# Antibody Fv variants against ribosomal protein bL20

Target, large ribosomal subunit protein bL20 from Campylobacter curvus: MARVKTGVVRRRRHKKVLKLARGFFSARHKHFRKAKEQLERSLVYAYRDRRQKKRDFRRLWIVRINAACRLNDLSYSRFMNGLKKANIELDRKILADLAMNDAKAFAALAKQAKDALK

Starting antibody Fv: VH: QVQLVQSGAEVKKPGSSVKVSCKASGGTFSKQSISWVRQAPGQGLEYLGWILNQFGYTKYNEKFKGRVTITADKSTSTAYMELSSLRSEDTAVYYCARSEGLYNILANAFAYWGQGTMVTVSS VL: DVVMTQSPLSLPVTLGQPASISCRSSQSLLDSDGITFLYWFQQRPGQSPRRLIYKVSTRSSGVPDRFSGSGSGTDFTLKISRVEAEDVGVYYCMQNSLDGATFGQGTKLEIK

In silico complex, binder last:
């Protein structure tokens, strides 16, 4: 897996943003261009933060679903495949919520998935 | 042919309860979800809650939590919404609406609607 | 709670002309799955609501192609390319989530 860059790269990026901000209002002809560049960089950082939160939530949902699958003698992979064969496409959020909050309903889904895999 | 047929109009006193039925035909009831929405006279739409019919799994609008109960009876293909401790501001048309199935419930909901049930709460 | 705000609330339109209804959410509707559960409903006078659009831009079965939905994030639009007499009614946007659905206030479309 690719490692997240840390330390030196982060520090240099931070200094670069601060330097551009300082020169931001001093160059009359290039004021708009500098402002646009700074804004674009800020938007890229915000976008990346939201994407990371999205991945973390998906991992948590999968962990919850996988644990419930194990209690019903299924792998996560076979559970999802069985539901697909049964034409049941519940969102992962809903599956995770069932896994946590309604073991009886999840077991019924697991049975349907098992039956569809036969 | 999908149909959602709701129970008839009701007149209730404040403090009482009402239970509205929604009989679904077409498709397999146990593979559906039913949502409930109301509309006060001259006003917009307001969500109450939903149920996964097979499992009795429910979610409720926090505004109505404690007063609304949604259930499903698979043997009669009928969902129910009960609202307790009625107030005059609960006067509205109550609708049930159904998914096309269990797939993509959040993305593909409210596909078919019942005819509405008028509930009038007056002292 | 996610608040859905429609504009305009009243929309008089000449037959055959385009119409556009705006819907804005109080927070981004881009779900963590990358899907936006944004709906449009039509309620003709005296009738139950009818779903027109789901997932921002997908038309429900039987909905004419003169209806289109677009938008992302917090800003969404329903367009009717050529208004017909049968289009009179109230239009609602709605967001859906595991925590529940919320509707806009409605936009009443009338023929001038």
């Amino acid at each position: 897996m690719a490692r997240v860059k840390t330390g030196v790269v982060r520090r240099r990026r931070h200094k670069k943003v601060l330097k551009l901000a300082r020169g931001f209002f001093s160059a009359r002809h290039k004021h708009f261009r500098k402002a646009k560049e700074q804004l674009e960089r800020s938007l890229v950082y915000a976008y990346r933060d939201r994407r990371q939160k999205k991945r973390d939530f998906r991992r948590l949902w999968i962990v919850r679903i996988n644990a419930a699958c194990r209690l019903n003698d299924l792998s996560y992979s076979r559970f999802m495949n069985g539901l697909k064969k049964a034409n049941i496409e519940l969102d992962r959020k809903i599956l995770a919520d069932l896994a946590m909050n309604d073991a009886k309903a999840f077991a019924a889904l697991a049975k349907q998935a098992k039956d569809a895999l036969k | 042919q999908v149909q959602l047929v709701q129970s008839g109009a009701e007149v209730k006193k404040p403090g009482s309860s009402v239970k509205v039925s929604c009989k679904a035909s077409g498709g397999t009831f146990s593979k559906q979800s039913i949502s409930w929405v109301r509309q006060a006279p001259g006003q917009g739409l307001e969500y109450l809650g939903w149920i996964l019919n097979q499992f009795g799994y429910t979610k409720y609008n926090e505004k109505f939590k404690g007063r609304v109960t949604i259930t499903a009876d698979k043997s009669t293909s009928t969902a129910y919404m009960e609202l307790s401790s009625l107030r005059s501001e609960d006067t509205a048309v109550y609708y049930c609406a159904r998914s096309e199935g269990l797939y993509n419930i959040l993305a593909n909901a409210f596909a078919y609607w019942g005819q509405g049930t008028m509930v009038t709460v007056s002292s | 709670d996610v608040v859905m705000t429609q504009s305009p609330l009243s929309l008089p339109v000449t037959l055959g002309q385009p119409a556009s209804i705006s819907c804005r959410s109080s927070q981004s509707l881009l779900d963590s799955d990358g899907i936006t559960f944004l709906y449009w409903f039509q309620q003709r006078p005296g009738q139950s609501p009818r779903r027109l659009i789901y997932k921002v831009s997908t038309r429900s079965s039987g909905v004419p192609d003169r209806f289109s939905g677009s938008g992302s994030g917090t800003d969404f639009t329903l367009k009717i390319s050529r208004v017909e007499a049968e289009d009179v009614g109230v239009y609602y946007c709605m967001q859906n989530s595991l925590d529940g659905a919320t509707f806009g206030q409605g936009t009443k479309l009338e023929i001038k």

The site included a target loop running from Asn87 to Asp91, the helical stretches bearing Lys93 through Gln112, and a separate helical patch around Phe57 and Trp61. All structures and binding outcomes here were computed predictions, not assay measurements. Binder residues are labelled heavy or light, and numbering is sequential along each chain rather than by an antibody scheme. Each candidate was compared with the baseline, the best design up to that point.

## Heavy CDR2, heavy CDR3 and light CDR1

Carrying leucine in place of heavy Tyr57, the binder was predicted to attach less firmly. The swap removed an aromatic ring and its hydroxyl from CDR2. Neither this candidate nor the starting design could be placed reliably on the target, so no contact explained the loss. Tyrosine stayed.

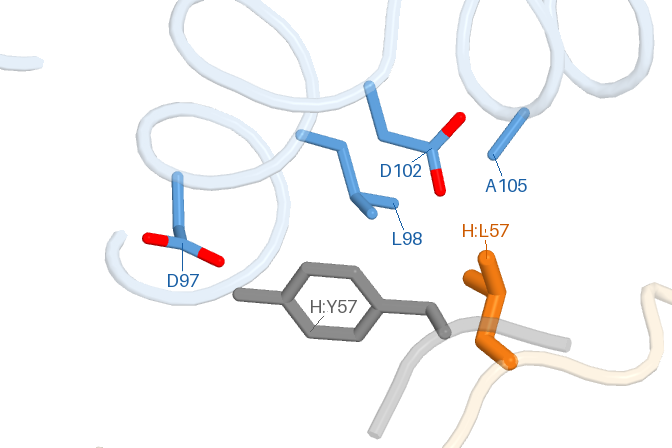
Leucine (orange) in place of heavy Tyr57 (gray), with target Asp97, Leu98, Asp102 and Ala105 (blue). In every panel, a dashed line is a polar contact in that particular model; the text counts only contacts that most of the models share.

With lysine in place of heavy Tyr103 and tyrosine in place of light Phe37, predicted binding improved greatly, and this pair became the baseline. The binder now had a credible position on the target, although heavy Lys103, in CDR3, only grazed target Glu89, and light Tyr37, in CDR1, hardly reached target Lys93. A positive charge near the glutamate may have helped, but this candidate could not separate the two swaps.

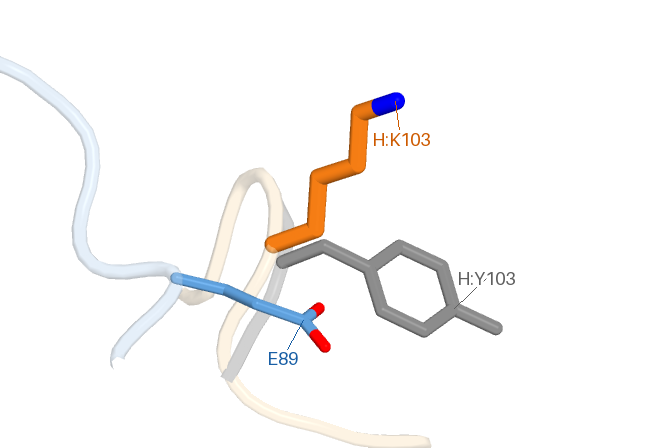
Lysine in place of heavy Tyr103 near target Glu89, with the old binder laid onto the new pose.

## The light-chain loops

The variant with glutamate in place of light Asp99 showed essentially unchanged binding in the model and was not kept. Neither acid held a lasting contact with the target from this CDR3 position. Elsewhere, light Gln27 and the backbone of light Ser26 gained hydrogen bonds to target Arg10 and His14, respectively, with no net benefit.

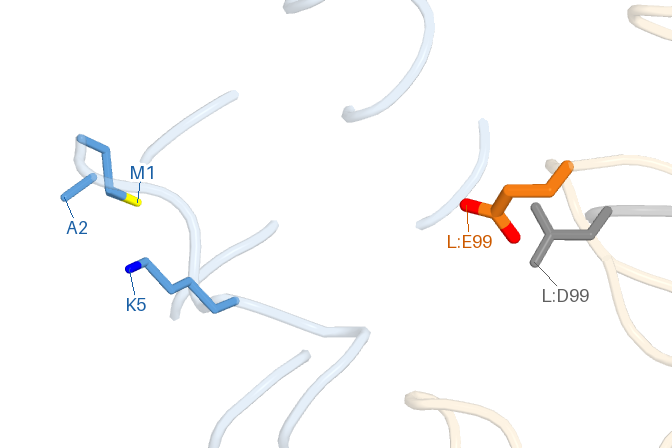
Glutamate in place of light Asp99, with target Met1, Ala2 and Lys5.

Given valine in place of light Asp33, the binder was expected to hold the target less firmly. The CDR1 aspartate had rested against target Trp61 and formed a salt bridge with target Lys93. Valine still met Trp61 and also reached target Lys54, but could not pair with a charge. Losing the salt bridge probably mattered, as may the like charges that drew together elsewhere. Aspartate was retained.

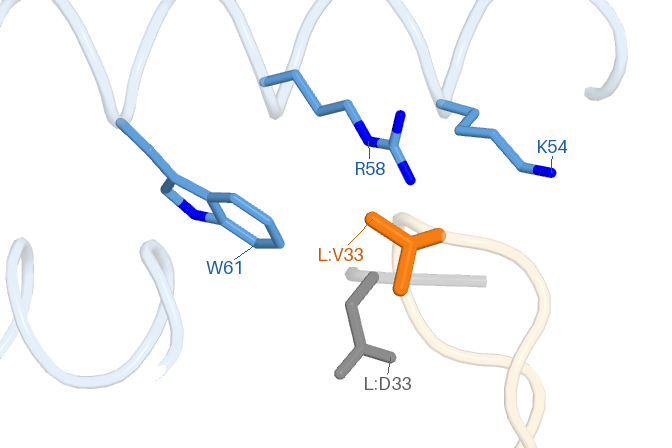
Valine in place of light Asp33 near target Lys54, Arg58 and Trp61, with the old binder laid onto the new pose.

Computed binding remained comparable with leucine in place of light Ser32. Serine had touched target Phe57, while the larger leucine also lay against target Lys53, Lys54 and Trp61. Across the interface, heavy Phe55 gained contacts and heavy Leu102 left target Leu90. Covering more of the aromatic patch brought no overall advantage, and the baseline stood.

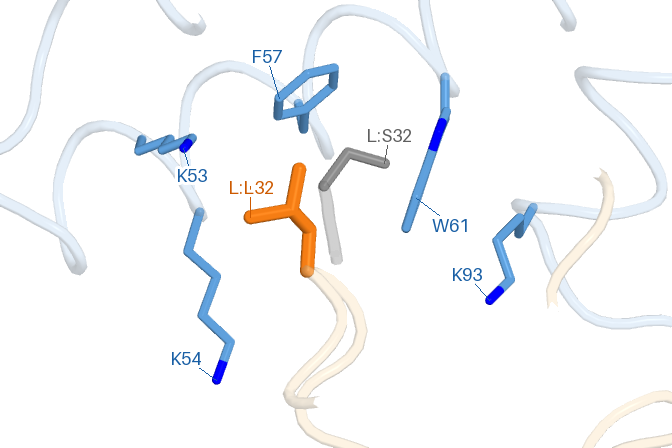
Leucine in place of light Ser32, with target Lys53, Lys54, Phe57 and Trp61.

## Around target Asp97

The candidate with tryptophan in place of heavy Tyr57 showed about the same predicted binding and was set aside. Tyrosine had hydrogen-bonded to target Asp97 and leaned on target Leu98 and Asp102. Tryptophan instead met target Leu90, Leu98, Ala105 and Leu109 as the binder shifted. The broader nonpolar contact may have offset both the lost hydrogen bond and the departure of heavy Leu52 and Leu102 from target Leu90.

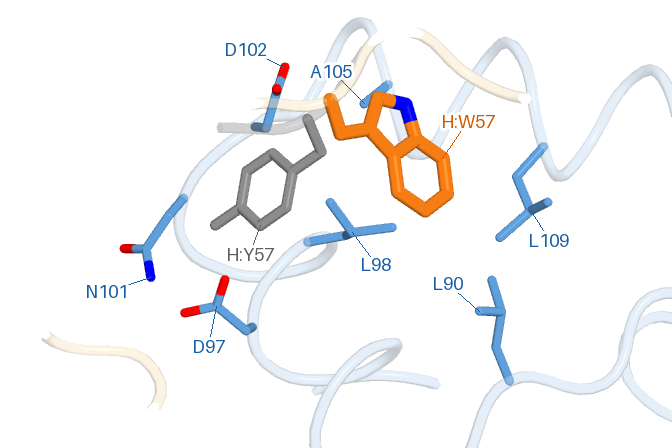
Tryptophan in place of heavy Tyr57, with target Leu90, Asp97, Leu98, Ala105 and Leu109.

With isoleucine in place of light Leu98, the modelled binder attached less firmly, so leucine stayed. This CDR3 leucine had sat against target Lys93 and Asp97, whereas isoleucine met target Ile94 and Asp97. The binder moved, and the heavy chain lost contacts with target Leu90 and Ile94. Isoleucine branches closer to the backbone, which may have disturbed the fit despite its similar size and chemistry.

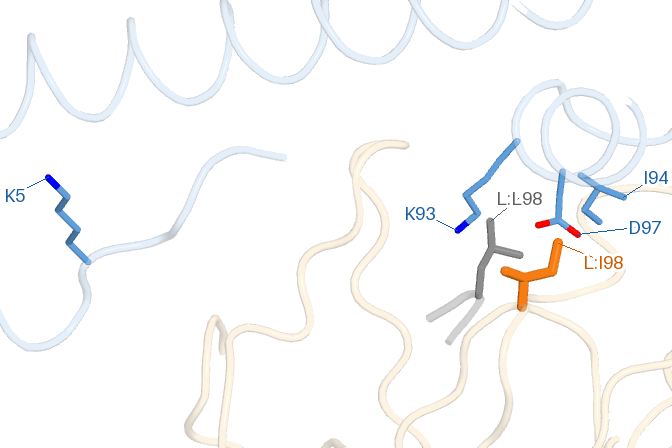
Isoleucine in place of light Leu98, with target Lys5, Lys93, Ile94 and Asp97.

## The target loop around Ile88

Predicted binding improved with leucine in place of heavy Gln54, and this candidate became the baseline. The CDR2 glutamine had hydrogen-bonded to target Gln112; leucine nestled against both that residue and target Ile88. Heavy Phe55 also gained contact with target Leu98 and Ala105, and heavy Leu102 with target Ile88. A more continuous hydrophobic patch was apparently worth more here than the hydrogen bond.

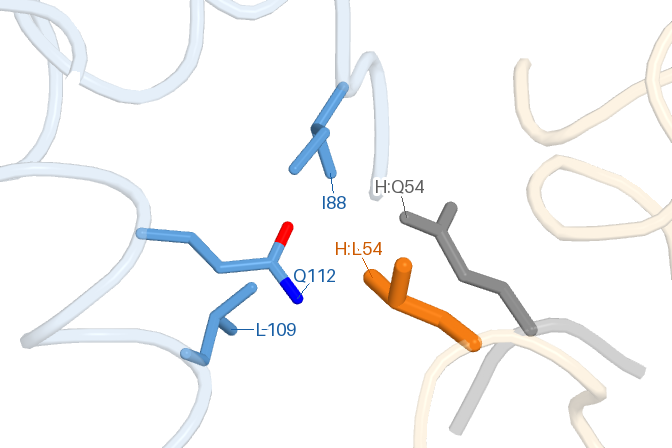
Leucine in place of heavy Gln54, with target Ile88, Leu109 and Gln112.

The variant with alanine in place of heavy Lys103 showed poorer computed binding and was dropped. Both side chains only brushed target Glu89, so direct contact explained little. Lysine may have attracted the glutamate at a distance, which neither alanine nor the original tyrosine could do. Light Asp33 also came near target Asp91, a possible source of repulsion.

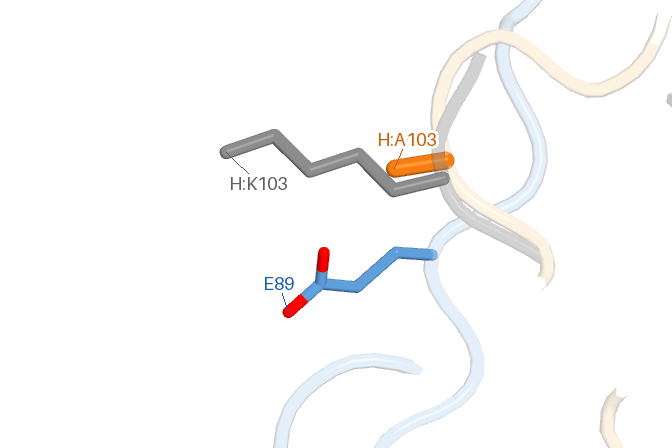
Alanine in place of heavy Lys103, with target Glu89.

Carrying asparagine in place of heavy Lys31 and tyrosine in place of heavy Leu54, the binder was predicted to attach less firmly. The CDR1 lysine had hydrogen-bonded to the backbone of target Ala86 and Asn87, while the shorter asparagine scarcely reached Asn87. Tyrosine made a hydrogen bond to target Gln112 but lacked leucine's contact with target Ile88. Either loss could have been responsible, and neither swap was kept.

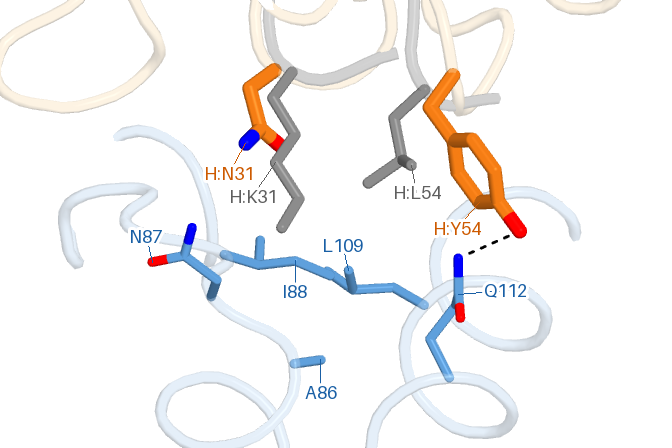
Asparagine in place of heavy Lys31 and tyrosine in place of heavy Leu54, with target Ala86, Asn87, Ile88 and Gln112.

## The helical face around target Lys93

Modelled binding remained comparable with leucine in place of heavy Phe55 and phenylalanine in place of light Leu98. The smaller heavy residue kept target Leu98 and Leu109 but gave up Ala105. The light phenylalanine met target Lys93, Ile94 and Asp97, just as leucine had. Both positions seemed to accept another hydrophobic shape, although opposing effects could have cancelled. The baseline did not change.

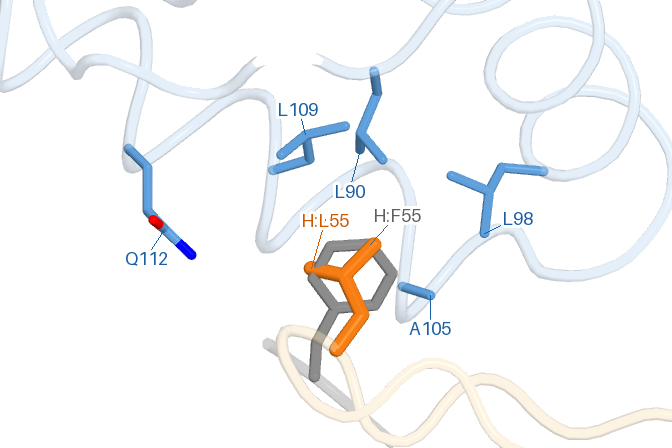
Leucine in place of heavy Phe55, with target Leu98, Ala105 and Leu109.

The candidate with tryptophan in place of light Asp31 and phenylalanine in place of light Ser32 showed far poorer predicted binding and was discarded. Tryptophan lay against target Lys93 without aspartate's salt bridge, while phenylalanine added target Lys53 and Lys54 to serine's contact with Phe57. Since leucine had been tolerated at light position 32, the lost charge pair was the likelier cause, though neither swap was tested alone.

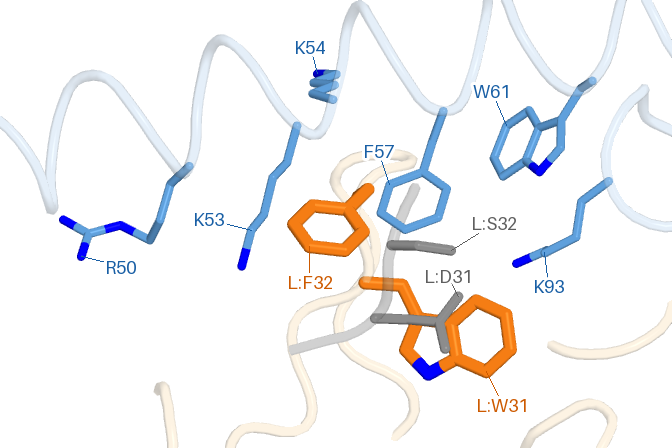
Tryptophan in place of light Asp31 and phenylalanine in place of light Ser32, with target Lys53, Lys54, Phe57 and Lys93.

## The heavy-chain loops and the light CDR1 edge

With methionine in place of heavy Leu102, the binder was expected to attach about as firmly as before. Both side chains reached from CDR3 to target Ile88 and Leu90, suggesting that a nonpolar residue of roughly this size sufficed. Elsewhere, heavy Tyr57 gained hydrogen bonds while heavy Lys31 lost its bond to target Ala86. Leucine was retained.

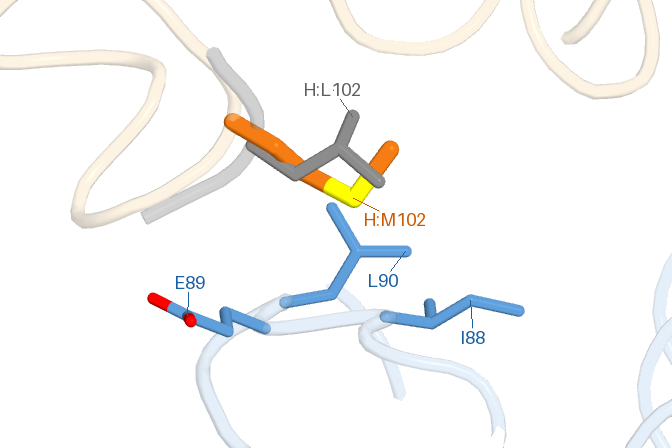
Methionine in place of heavy Leu102, with target Ile88, Glu89 and Leu90.

Predicted binding deteriorated sharply with histidine in place of heavy Lys31 and tyrosine in place of heavy Lys59. In the baseline, heavy Lys31 had bonded to the backbone of target Ala86 and Asn87, and heavy Lys59, in CDR2, had formed a salt bridge with target Asp97. Without them, the binder could no longer be positioned reliably. One or both lysines probably served as anchors, and both stayed.

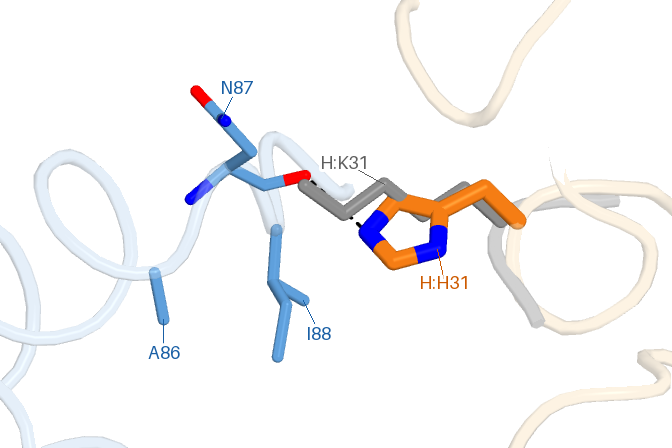
Histidine in place of heavy Lys31, with target Ala86, Asn87 and Ile88.

The variant with phenylalanine in place of heavy Gln32 showed better computed binding and became the baseline. Neither residue made a persistent target contact from this CDR1 position, and elsewhere heavy Leu54 left target Gln112 and light Leu98 left target Ile94. The contacts therefore did not explain the gain. The ring might have steadied the binder's own loop, but that was conjecture.

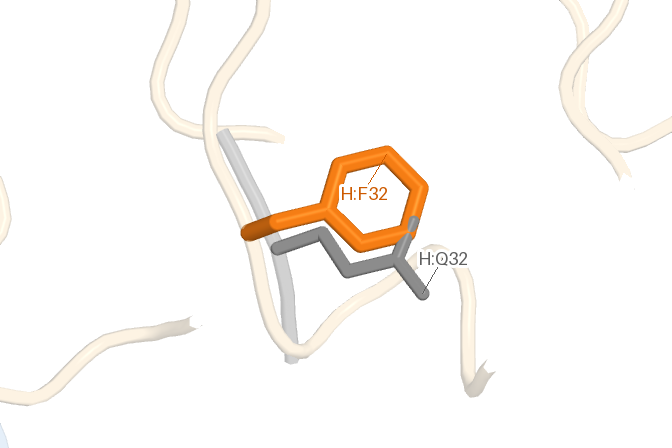
Phenylalanine in place of heavy Gln32, with no target residue close enough to be drawn.

Carrying tyrosine in place of light Ser32, the binder was predicted to attach with similar firmness, and the swap was not adopted. Tyrosine preserved the contact with target Phe57 and added target Lys53, while heavy Leu54 and Leu102 both lost target Ile88. As with leucine at this position, extra bulk offered no net gain.

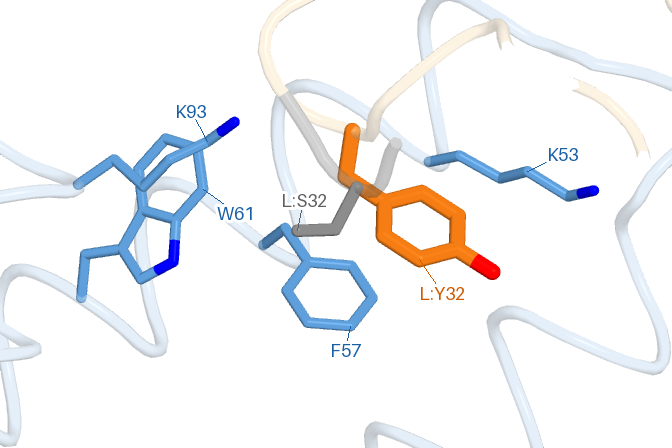
Tyrosine in place of light Ser32, with target Lys53, Phe57, Trp61 and Lys93.

## The whole interface

Best design overall: VH: QVQLVQSGAEVKKPGSSVKVSCKASGGTFSKFSISWVRQAPGQGLEYLGWILNLFGYTKYNEKFKGRVTITADKSTSTAYMELSSLRSEDTAVYYCARSEGLKNILANAFAYWGQGTMVTVSS VL: DVVMTQSPLSLPVTLGQPASISCRSSQSLLDSDGITYLYWFQQRPGQSPRRLIYKVSTRSSGVPDRFSGSGSGTDFTLKISRVEAEDVGVYYCMQNSLDGATFGQGTKLEIK

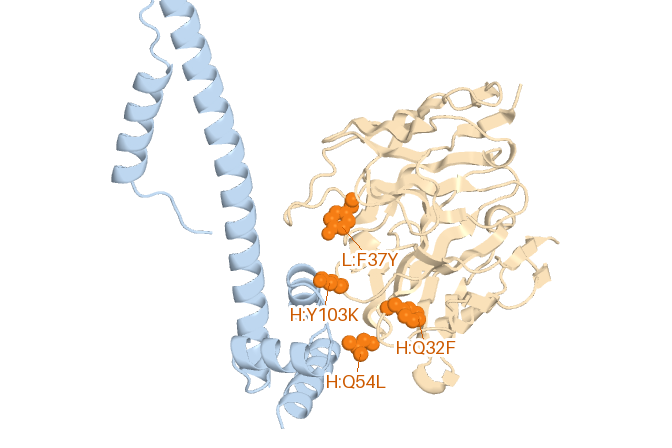
The final complex, with the target pale blue, the binder pale orange and side chains that differ from the start as orange spheres.

This design carried heavy Phe32, Leu54 and Lys103, together with light Tyr37. It was predicted to bind far better than the start, with moderate confidence in its modelled interface.

The predictions favored a hydrophobic centre flanked by matched charges. Heavy Leu52, Leu54 and Leu102 covered target Ile88 and Leu90, heavy Ile105 and Leu106 met target Ile94, and heavy Phe55 lay against target Ala108, Leu109 and Gln112. An aromatic residue seemed to suit heavy position 57. Around this centre, the preferred designs had acids at light positions 31 and 33 for target Lys93, and lysines at heavy positions 31, 59 and 103 for the target's Ala86–Asn87 backbone, Asp97 and, more loosely, Glu89. Phenylalanine was favored at heavy position 32 without any steady target contact.

The predictions argued against replacing those charged residues with neutral ones, although several were tested only in paired swaps. They also disfavored isoleucine at light position 98 and trading heavy Leu54 for a hydrogen-bonding side chain. Added bulk at light position 32 or a longer acid at light position 99 earned nothing.